# Reshaping a minibinder against a four helix bundle protein

Our target is a four helix bundle protein from Bacteroidota, possibly one domain of the full protein: MIKSFSDLDVYQLSYQLSMSIFHLTRGFPSSEKYSLTSQIIRSTRSISANIAEGFGRRRYHAEFKKFLIYSAGSLEESKVWLNFAKDCHYITMEQFNIYNAKADEIGAKLHRLYVNWKS

We start from this 80-residue minibinder: DNDFYKELYENLKKRILKAVKAAKGASPEERRKLLKIFLEVVNSSDKVDSEDEEESFKVRLSIMAPFLRFLAKELRKANQ

Here is the predicted structure of the unmutated complex.
Amino acid sequence: MIKSFSDLDVYQLSYQLSMSIFHLTRGFPSSEKYSLTSQIIRSTRSISANIAEGFGRRRYHAEFKKFLIYSAGSLEESKVWLNFAKDCHYITMEQFNIYNAKADEIGAKLHRLYVNWKS
Amino acid sequence: DNDFYKELYENLKKRILKAVKAAKGASPEERRKLLKIFLEVVNSSDKVDSEDEEESFKVRLSIMAPFLRFLAKELRKANQ
């Protein structure tokens, strides 16, 4: 039974992604502290935060769906920053492929939750 | 009816516009140039049409994602 946003698979996966990204950025140069590092940390944390906020409003289907869209937007932004980390050589191609695949999985689950939520 | 890709597309347009307007280190000229490019990309992607409305928005998203990466790169240069 789903009683909390933390029971949602998509929340758990997005939270795990945000924690992985937080640790990944520890290897980024300090010159990125207020640019790429802050941007990717903010955007990945927003994925799970928007899921949680939307779930709290789930009685109102349109509100829940709106926050799922906000979450998907943050996910797409996070993929942009991840590509930058790869292109700047702050992460390896292997790391990029791992995290990009996790992002795609979260995107698919956001889409399914959006389409299938009936309360 | 499934509006997910349509709403995501509109959300991404808003995110890009906000990023262009918030570019701290970009000169007014750089900002105007990026806004012009953004509007041209949006105009082109809005013209994409398909018999399937959902597929139309998936195609529009595939155009917008590379542009978002390009724009982020240009804004990053302006902030250095």
């Amino acid at each position: 039974m789903i009683k909390s946003f933390s029971d949602l698979d998509v929340y758990q996966l997005s939270y795990q992604l945000s924690m992985s990204i937080f640790h990944l950025t520890r290897g980024f140069p300090s010159s990125e502290k207020y640019s790429l590092t802050s941007q990717i940390i903010r955007s990945t944390r927003s994925i799970s935060a928007n899921i949680a906020e939307g779930f709290g409003r789930r009685r109102y289907h349109a509100e829940f769906k709106k926050f799922l869209i906000y979450s998907a937007g943050s996910l797409e932004e996070s993929k942009v920053w991840l590509n930058f980390a790869k292109d700047c050589h702050y992460i390896t191609m292997e790391q990029f492929n791992i995290y990009n695949a996790k992002a795609d999985e979260i995107g698919a689950k956001l889409h399914r939750l959006y389409v299938n939520w009936k309360s | 009816d499934n509006d997910f890709y349509k709403e995501l597309y509109e959300n991404l347009k808003k995110r890009i516009l906000k990023a262009v307007k918030a570019a701290k280190g970009a000169s007014p000229e750089e900002r105007r140039k990026l806004l012009k490019i953004f509007l041209e990309v949006v105009n082109s992607s809005d013209k994409v049409d398909s018999e399937d409305e959902e597929e139309s928005f998936k195609v529009r998203l595939s155009i917008m994602a590379p542009f978002l990466r390009f724009l982020a790169k240009e804004l990053r240069k302006a902030n250095q």

Let's look at the site, which runs along the target's helices. At one end, I69, Y70 and A72 lie near H111 and Y114. The middle holds the small G73 and S74 and the charged E76, E77 and K79. Beyond them, V80, W81 and F84 form a hydrophobic patch. The starting binder meets this surface with helices 1 and 3.

Every structure and outcome here is computed, and none comes from an experiment. Each design is built on the best one so far, which we call the template, and its substitutions are kept only if it does better.

## Y5→S

We begin in binder helix 1, where Y5 rests against target H111. With serine there, the modelled interface deteriorates sharply. The binder can no longer be placed reliably, which suggests that a small hydroxyl side chain cannot replace the aromatic ring's broad surface.

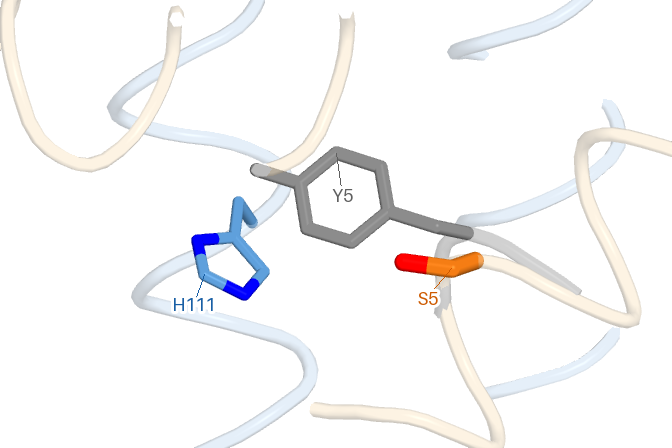
Y5→S beside target H111, with the old side chain in gray, the new one in orange and target residues in blue. Only one of the repeated predictions is pictured each time, with dashes for its possible hydrogen bonds; the text counts only contacts that most of the models share.

## L8→G

A turn further along, binder L8 covers target A72. Glycine is expected to hurt badly, and no dependable binding arrangement emerges. It probably leaves a hollow over the alanine, and its flexibility may also loosen the helix.

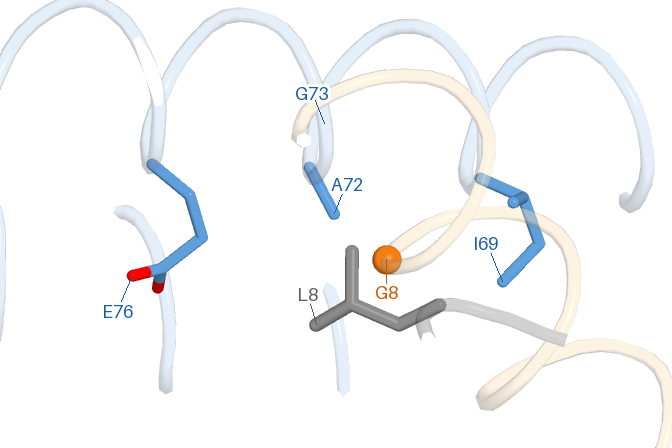
L8→G laid onto the template's pose, with target I69, A72, G73 and E76.

## F57→K

Binder F57, in helix 3, has no lasting contact with the target. The predicted effect of lysine is strongly positive, and this design becomes the template.

K57 makes no lasting contact either, but the binder shifts. In helix 2, K33 and L34 now meet target F84, and K33 forms a salt bridge with target D87. Meanwhile, binder L68 and R69 leave target V80, and binder N2 leaves target V115. The benefit seems indirect, perhaps a change in helix packing that favors presenting helix 2.

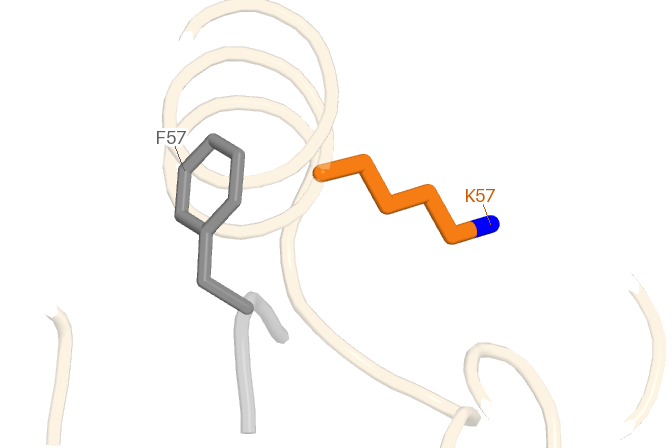
F57→K with the old binder laid onto the new pose and no target residue near enough to draw.

## A26→Y

Next comes A26, a binder loop residue without a regular partner on the target. Tyrosine is expected to hurt. The ring finds no partner either, so the contacts leave this result unexplained.

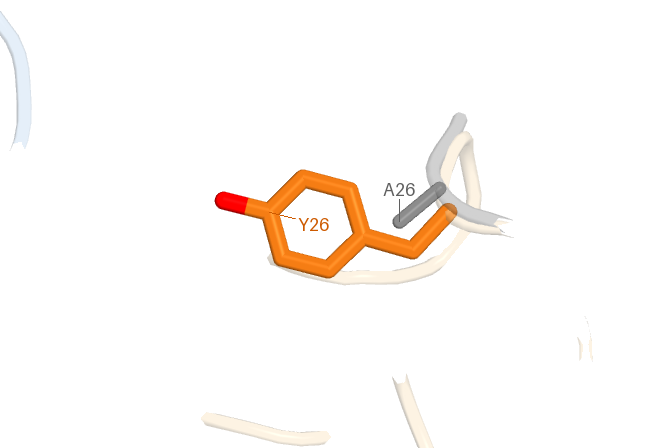
A26→Y, with no target residue close enough to show.

## F4→H/E7→I/N11→L

All three original residues touch target I69. Binder F4 also reaches target A72, L110, H111 and Y114, while E7 hydrogen-bonds to that same Y114. The modelled interface deteriorates severely, leaving the binder's placement uncertain. Losing the phenyl ring or the hydrogen bond could be responsible, but we cannot separate the substitutions.

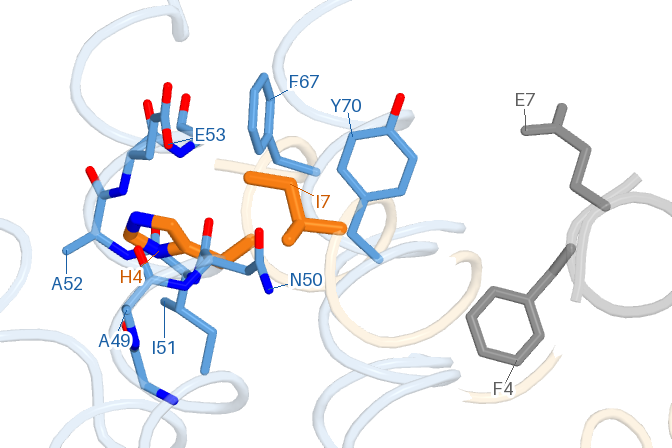
F4→H/E7→I laid onto the template's pose, with target S48 through G54, F67 and Y70.

## E7→K/F38→I/D49→E

Binder E7 lies against target I69 and bonds to Y114. In helix 2, F38 touches target V80, and D49 has no consistent contact. Together, these substitutions have a strongly negative predicted effect. There is no trustworthy complex to inspect, though the charge reversal at position 7 and the lost ring at 38 are both plausible causes.

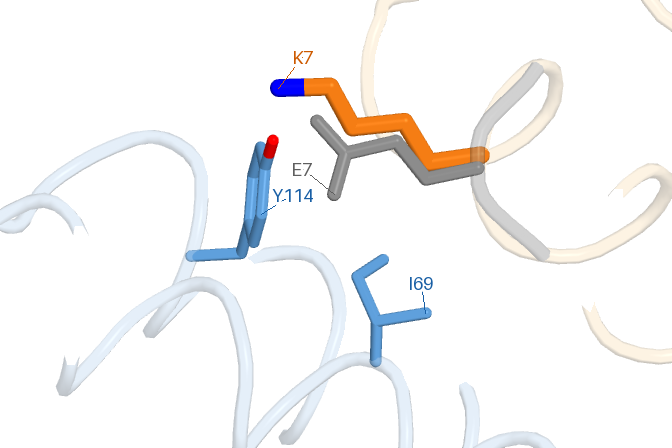
E7→K with target I69 and Y114.

## F4→K/L12→R/L34→F

Here we change F4, nestled between target I69, H111 and Y114; L12, against target E76; and L34, against target W81 and F84. The combination is expected to hurt greatly, and the binder finds no clear position. Burying a charge where F4 sat would probably be costly, although the other substitutions may contribute.

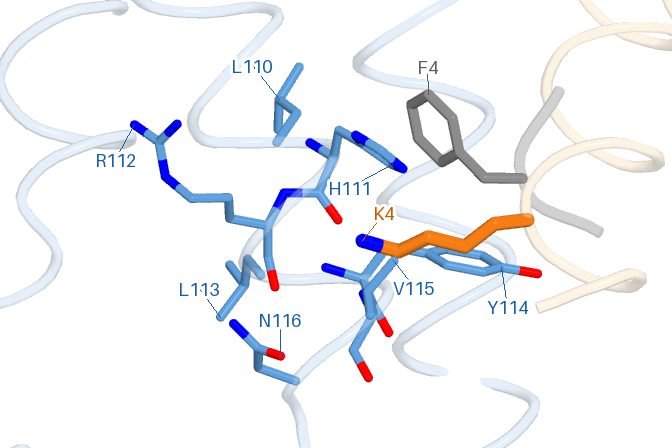
F4→K laid onto the template's pose, with target L110 through N116.

## D3→N/R15→N/V41→L

Binder D3 grazes target Y114, and V41 sits against target E76, K79 and V80. Binder R15 lies across target G73, hydrogen-bonds to S74 and the Y70 backbone, and forms a salt bridge with E77. The predicted effect is heavily negative, with no reliable binding geometry. Asparagine is short and neutral, so loss of the arginine's network is a reasonable suspect among the three changes.

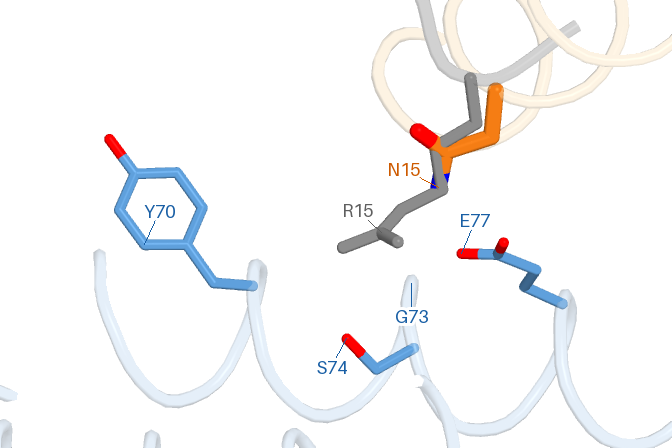
R15→N with target Y70, G73, S74 and E77.

## E7→Y/L12→F/R15→I

Along binder helix 1, E7 bonds to target Y114, L12 touches target E76, and R15 links target Y70, S74 and E77. The modelled interface deteriorates markedly, and new contacts cannot be assigned with confidence. Isoleucine cannot supply arginine's polar bonds, and the added rings might also crowd the surface.

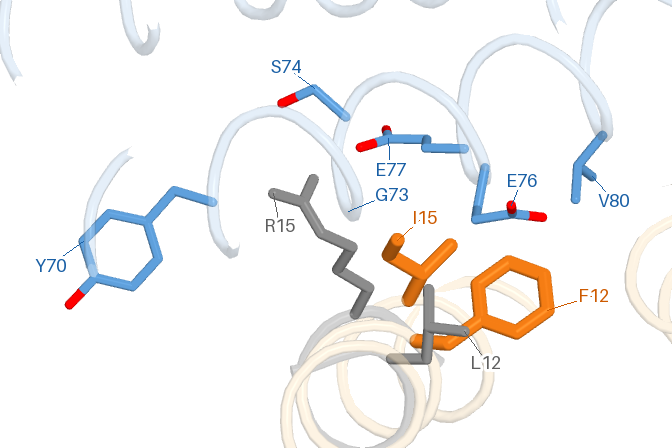
L12→F/R15→I with target Y70, G73, S74, E76, E77 and V80.

## E30→K/I37→T/S45→T

Now consider binder helix 2. E30 has no stable target contact, I37 touches target V80, N83 and F84, and S45 hydrogen-bonds to target E76 and K79. The modelled interface improves, and all three substitutions join F57→K in the template.

T45 keeps the serine's hydrogen bonds and adds packing against target E76, plausibly through its extra methyl group. T37 retains the isoleucine's neighbors, while K30 stays unengaged. Position 45 offers the most visible explanation, but the credit belongs to the group.

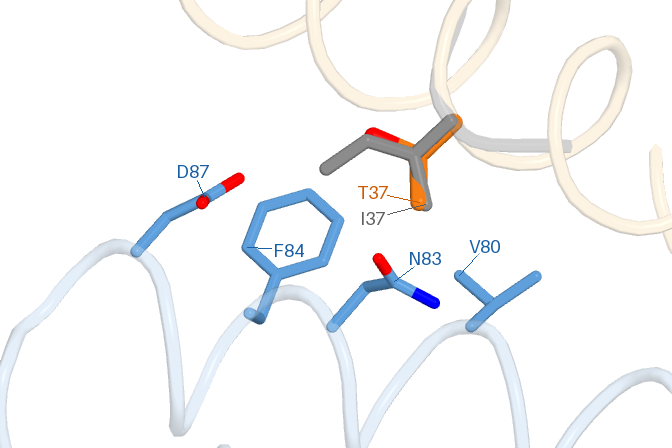
I37→T with target V80, N83, F84 and D87.

## F38→W

Binder F38 leans on target V80. With tryptophan, the predicted effect is about neutral, so we keep phenylalanine. The larger ring also reaches target E76 and E77, and binder L12 gains target G73. However, binder L8 loses target E76, and R15 loses its bond to the target G73 backbone. The gains and losses may simply cancel.

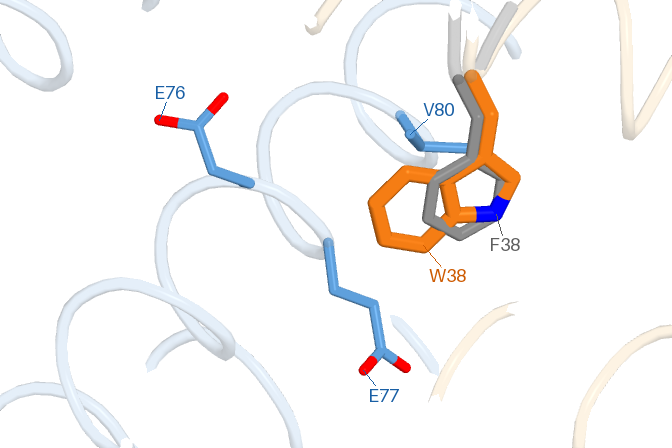
F38→W with target E76, E77 and V80.

## K33→I

Binder K33 lies along target F84 and pairs its charge with D87. Isoleucine is expected to hurt. It preserves the F84 contact but cannot form the salt bridge, which suggests that hydrophobic contact alone does only part of the lysine's job.

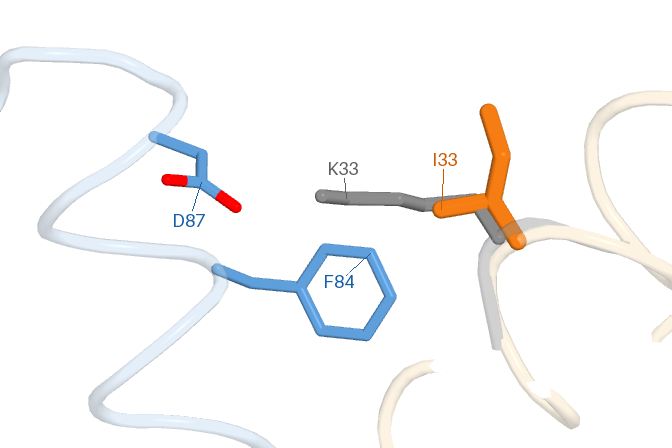
K33→I with target F84 and D87.

## D3→Q/K33→I/I63→L

The same substitution at K33, the partner of target F84 and D87, now comes with changes at D3, which touches target Y114, and I63, which has no persistent contact. The predicted effect is negative. The salt bridge disappears again, Q3 only skims Y114, and binder L8 loses target E76. Given its result alone, K33→I probably explains at least part of this.

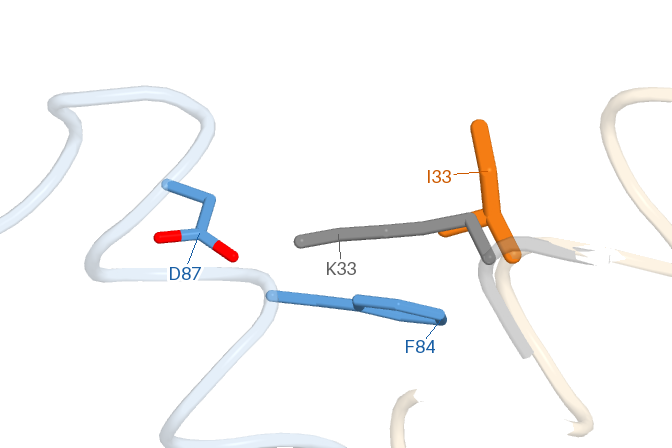
K33→I in the combined design, with target F84 and D87.

## E7→D/N11→L/D49→E

Binder E7 and N11 both touch target I69, E7 bonds to target Y114, and D49 lacks a steady partner. With these substitutions, the modelled interface deteriorates.

Yet D7 keeps the glutamate's contacts, L11 adds target Y70, and E49 brushes target G107, A108 and H111. Binder R15 does lose its bond to the target G73 backbone, but that also happens in the neutral F38→W design, so the contacts offer no clear explanation.

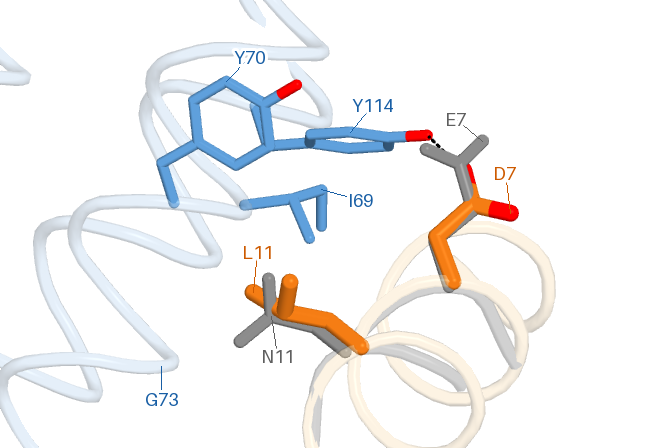
E7→D/N11→L with target I69, Y70, G73 and Y114.

## L12→F/F38→A/V48→P

These binder residues touch target E76, V80 and D104, respectively. Replacing them is expected to hurt. F12 reaches both E76 and V80, and binder F4 gains target L110, but A38 scarcely reaches V80 and P48 loses D104. The lost packing may outweigh the gains, and proline could also disturb helix 2.

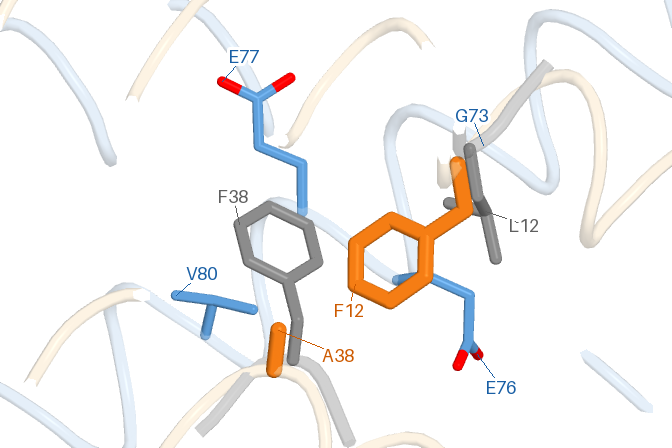
L12→F/F38→A with target G73, E76, E77 and V80.

## R15→K/A26→Y/L34→M

In the template, R15 bonds to the target backbone at Y70 and G73, as well as to S74 and E77. Binder A26 has no regular contact, and L34 meets target W81 and F84. The predicted effect is negative.

K15 keeps the S74 bond and E77 salt bridge, but loses the backbone bonds and sits near the like charge of target R42. M34 keeps the leucine's partners, and Y26 grazes target Q39. Lysine may be an incomplete stand-in for arginine, but remember that A26→Y is unfavorable by itself.

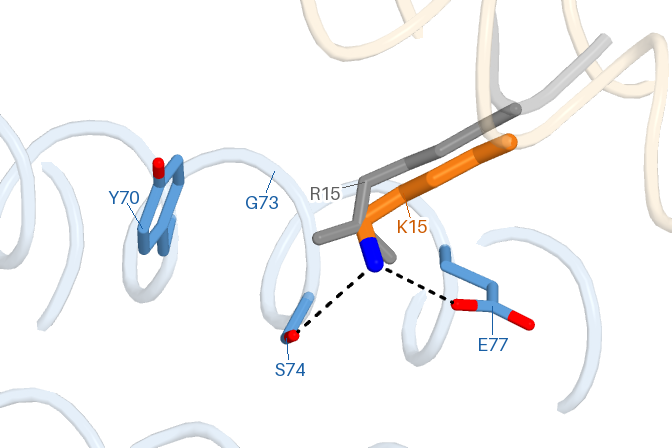
R15→K with target Y70, G73, S74 and E77.

## N11→Y/V42→L/V48→T

Binder N11 contacts target I69, V42 just reaches target E76, and V48 rests on target D104. Here the modelled interface deteriorates sharply.

Y11 spreads over target I69, Y70 and G73, and L42 settles against E76. However, T48 loses target D104, L8 loses target E76, and R15 loses its bonds to the target backbone. One reading is that tyrosine intrudes on the arginine's space, though it is not tested alone.

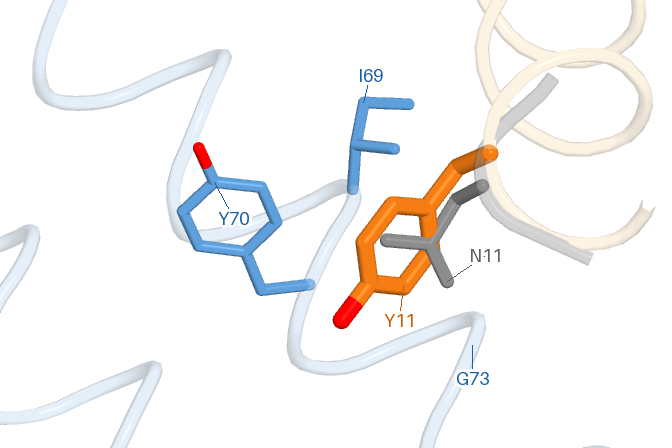
N11→Y with target I69, Y70 and G73.

## V41→R

Binder V41 fits among target E76, K79 and V80. Arginine is expected to hurt substantially. It still touches K79 and V80, but loses E76 and brings its positive charge close to K79. Binder T45 and L8 also lose their contacts with target E76. Repulsion and extra bulk probably combine to disrupt this central patch.

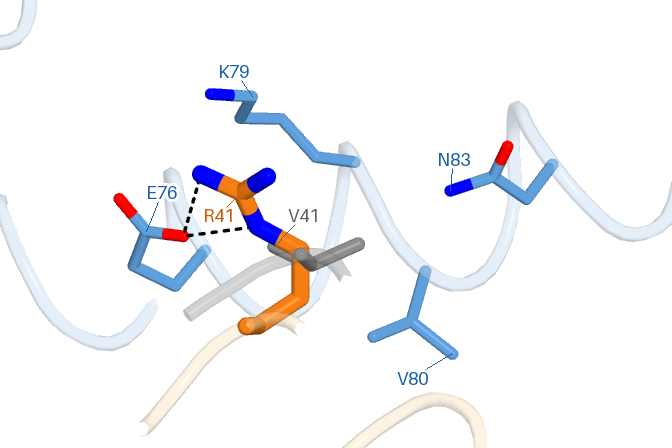
V41→R with target E76, K79, V80 and N83.

## D1→S

At the binder's amino terminus, D1 lightly touches target H111 and V115. Serine leaves the modelled interface essentially unchanged, and the template stands. S1 has no sustained contact, suggesting that those glancing interactions matter little.

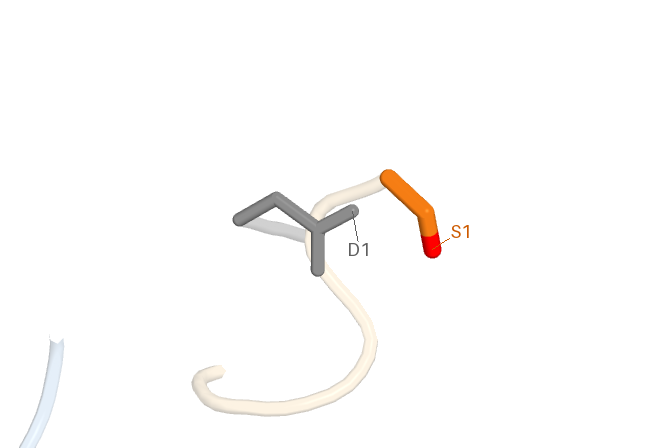
D1→S with the old binder laid onto the new pose and no target residue near enough to draw.

## F57→K/E30→K/I37→T/S45→T

These four substitutions give the best design overall: DNDFYKELYENLKKRILKAVKAAKGASPEKRRKLLKTFLEVVNSTDKVDSEDEEESKKVRLSIMAPFLRFLAKELRKANQ

It is predicted to bind far better than the start, through a confidently modelled interface formed by helices 1 and 2.

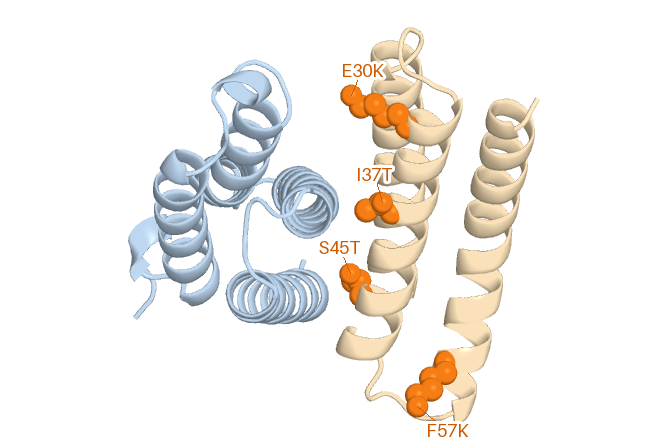
The whole final complex, with the target in pale blue, the binder in pale orange and side chains that differ from the start as orange spheres.

So what does this target want? On binder helix 1, the predictions favor aromatic residues at 4 and 5 around target H111, and leucine at 8 over target A72. They favor keeping glutamate at 7 for target Y114, and arginine at 15 to join the target's backbone, S74 and E77. Positions 5 and 8 are tested individually, while the case for 4, 7 and 15 rests on contacts and combined substitutions.

On helix 2, they favor lysine at 33 for target D87, leucine at 34 against target W81 and F84, an aromatic ring at 38 over target V80, and a compact, uncharged side chain at 41. Threonines at 37 and 45, introduced together with K30, also suit this face, with T45 bonding to target E76 and K79. Away from the interface, lysine is strongly preferred to phenylalanine at binder position 57.

The predictions argue against stripping down binder positions 5 and 8, removing the salt bridge to target D87, placing tyrosine at binder position 26, or putting a bulky positive residue beside target K79. Extra contact alone is not expected to help, especially where it displaces existing hydrogen bonds.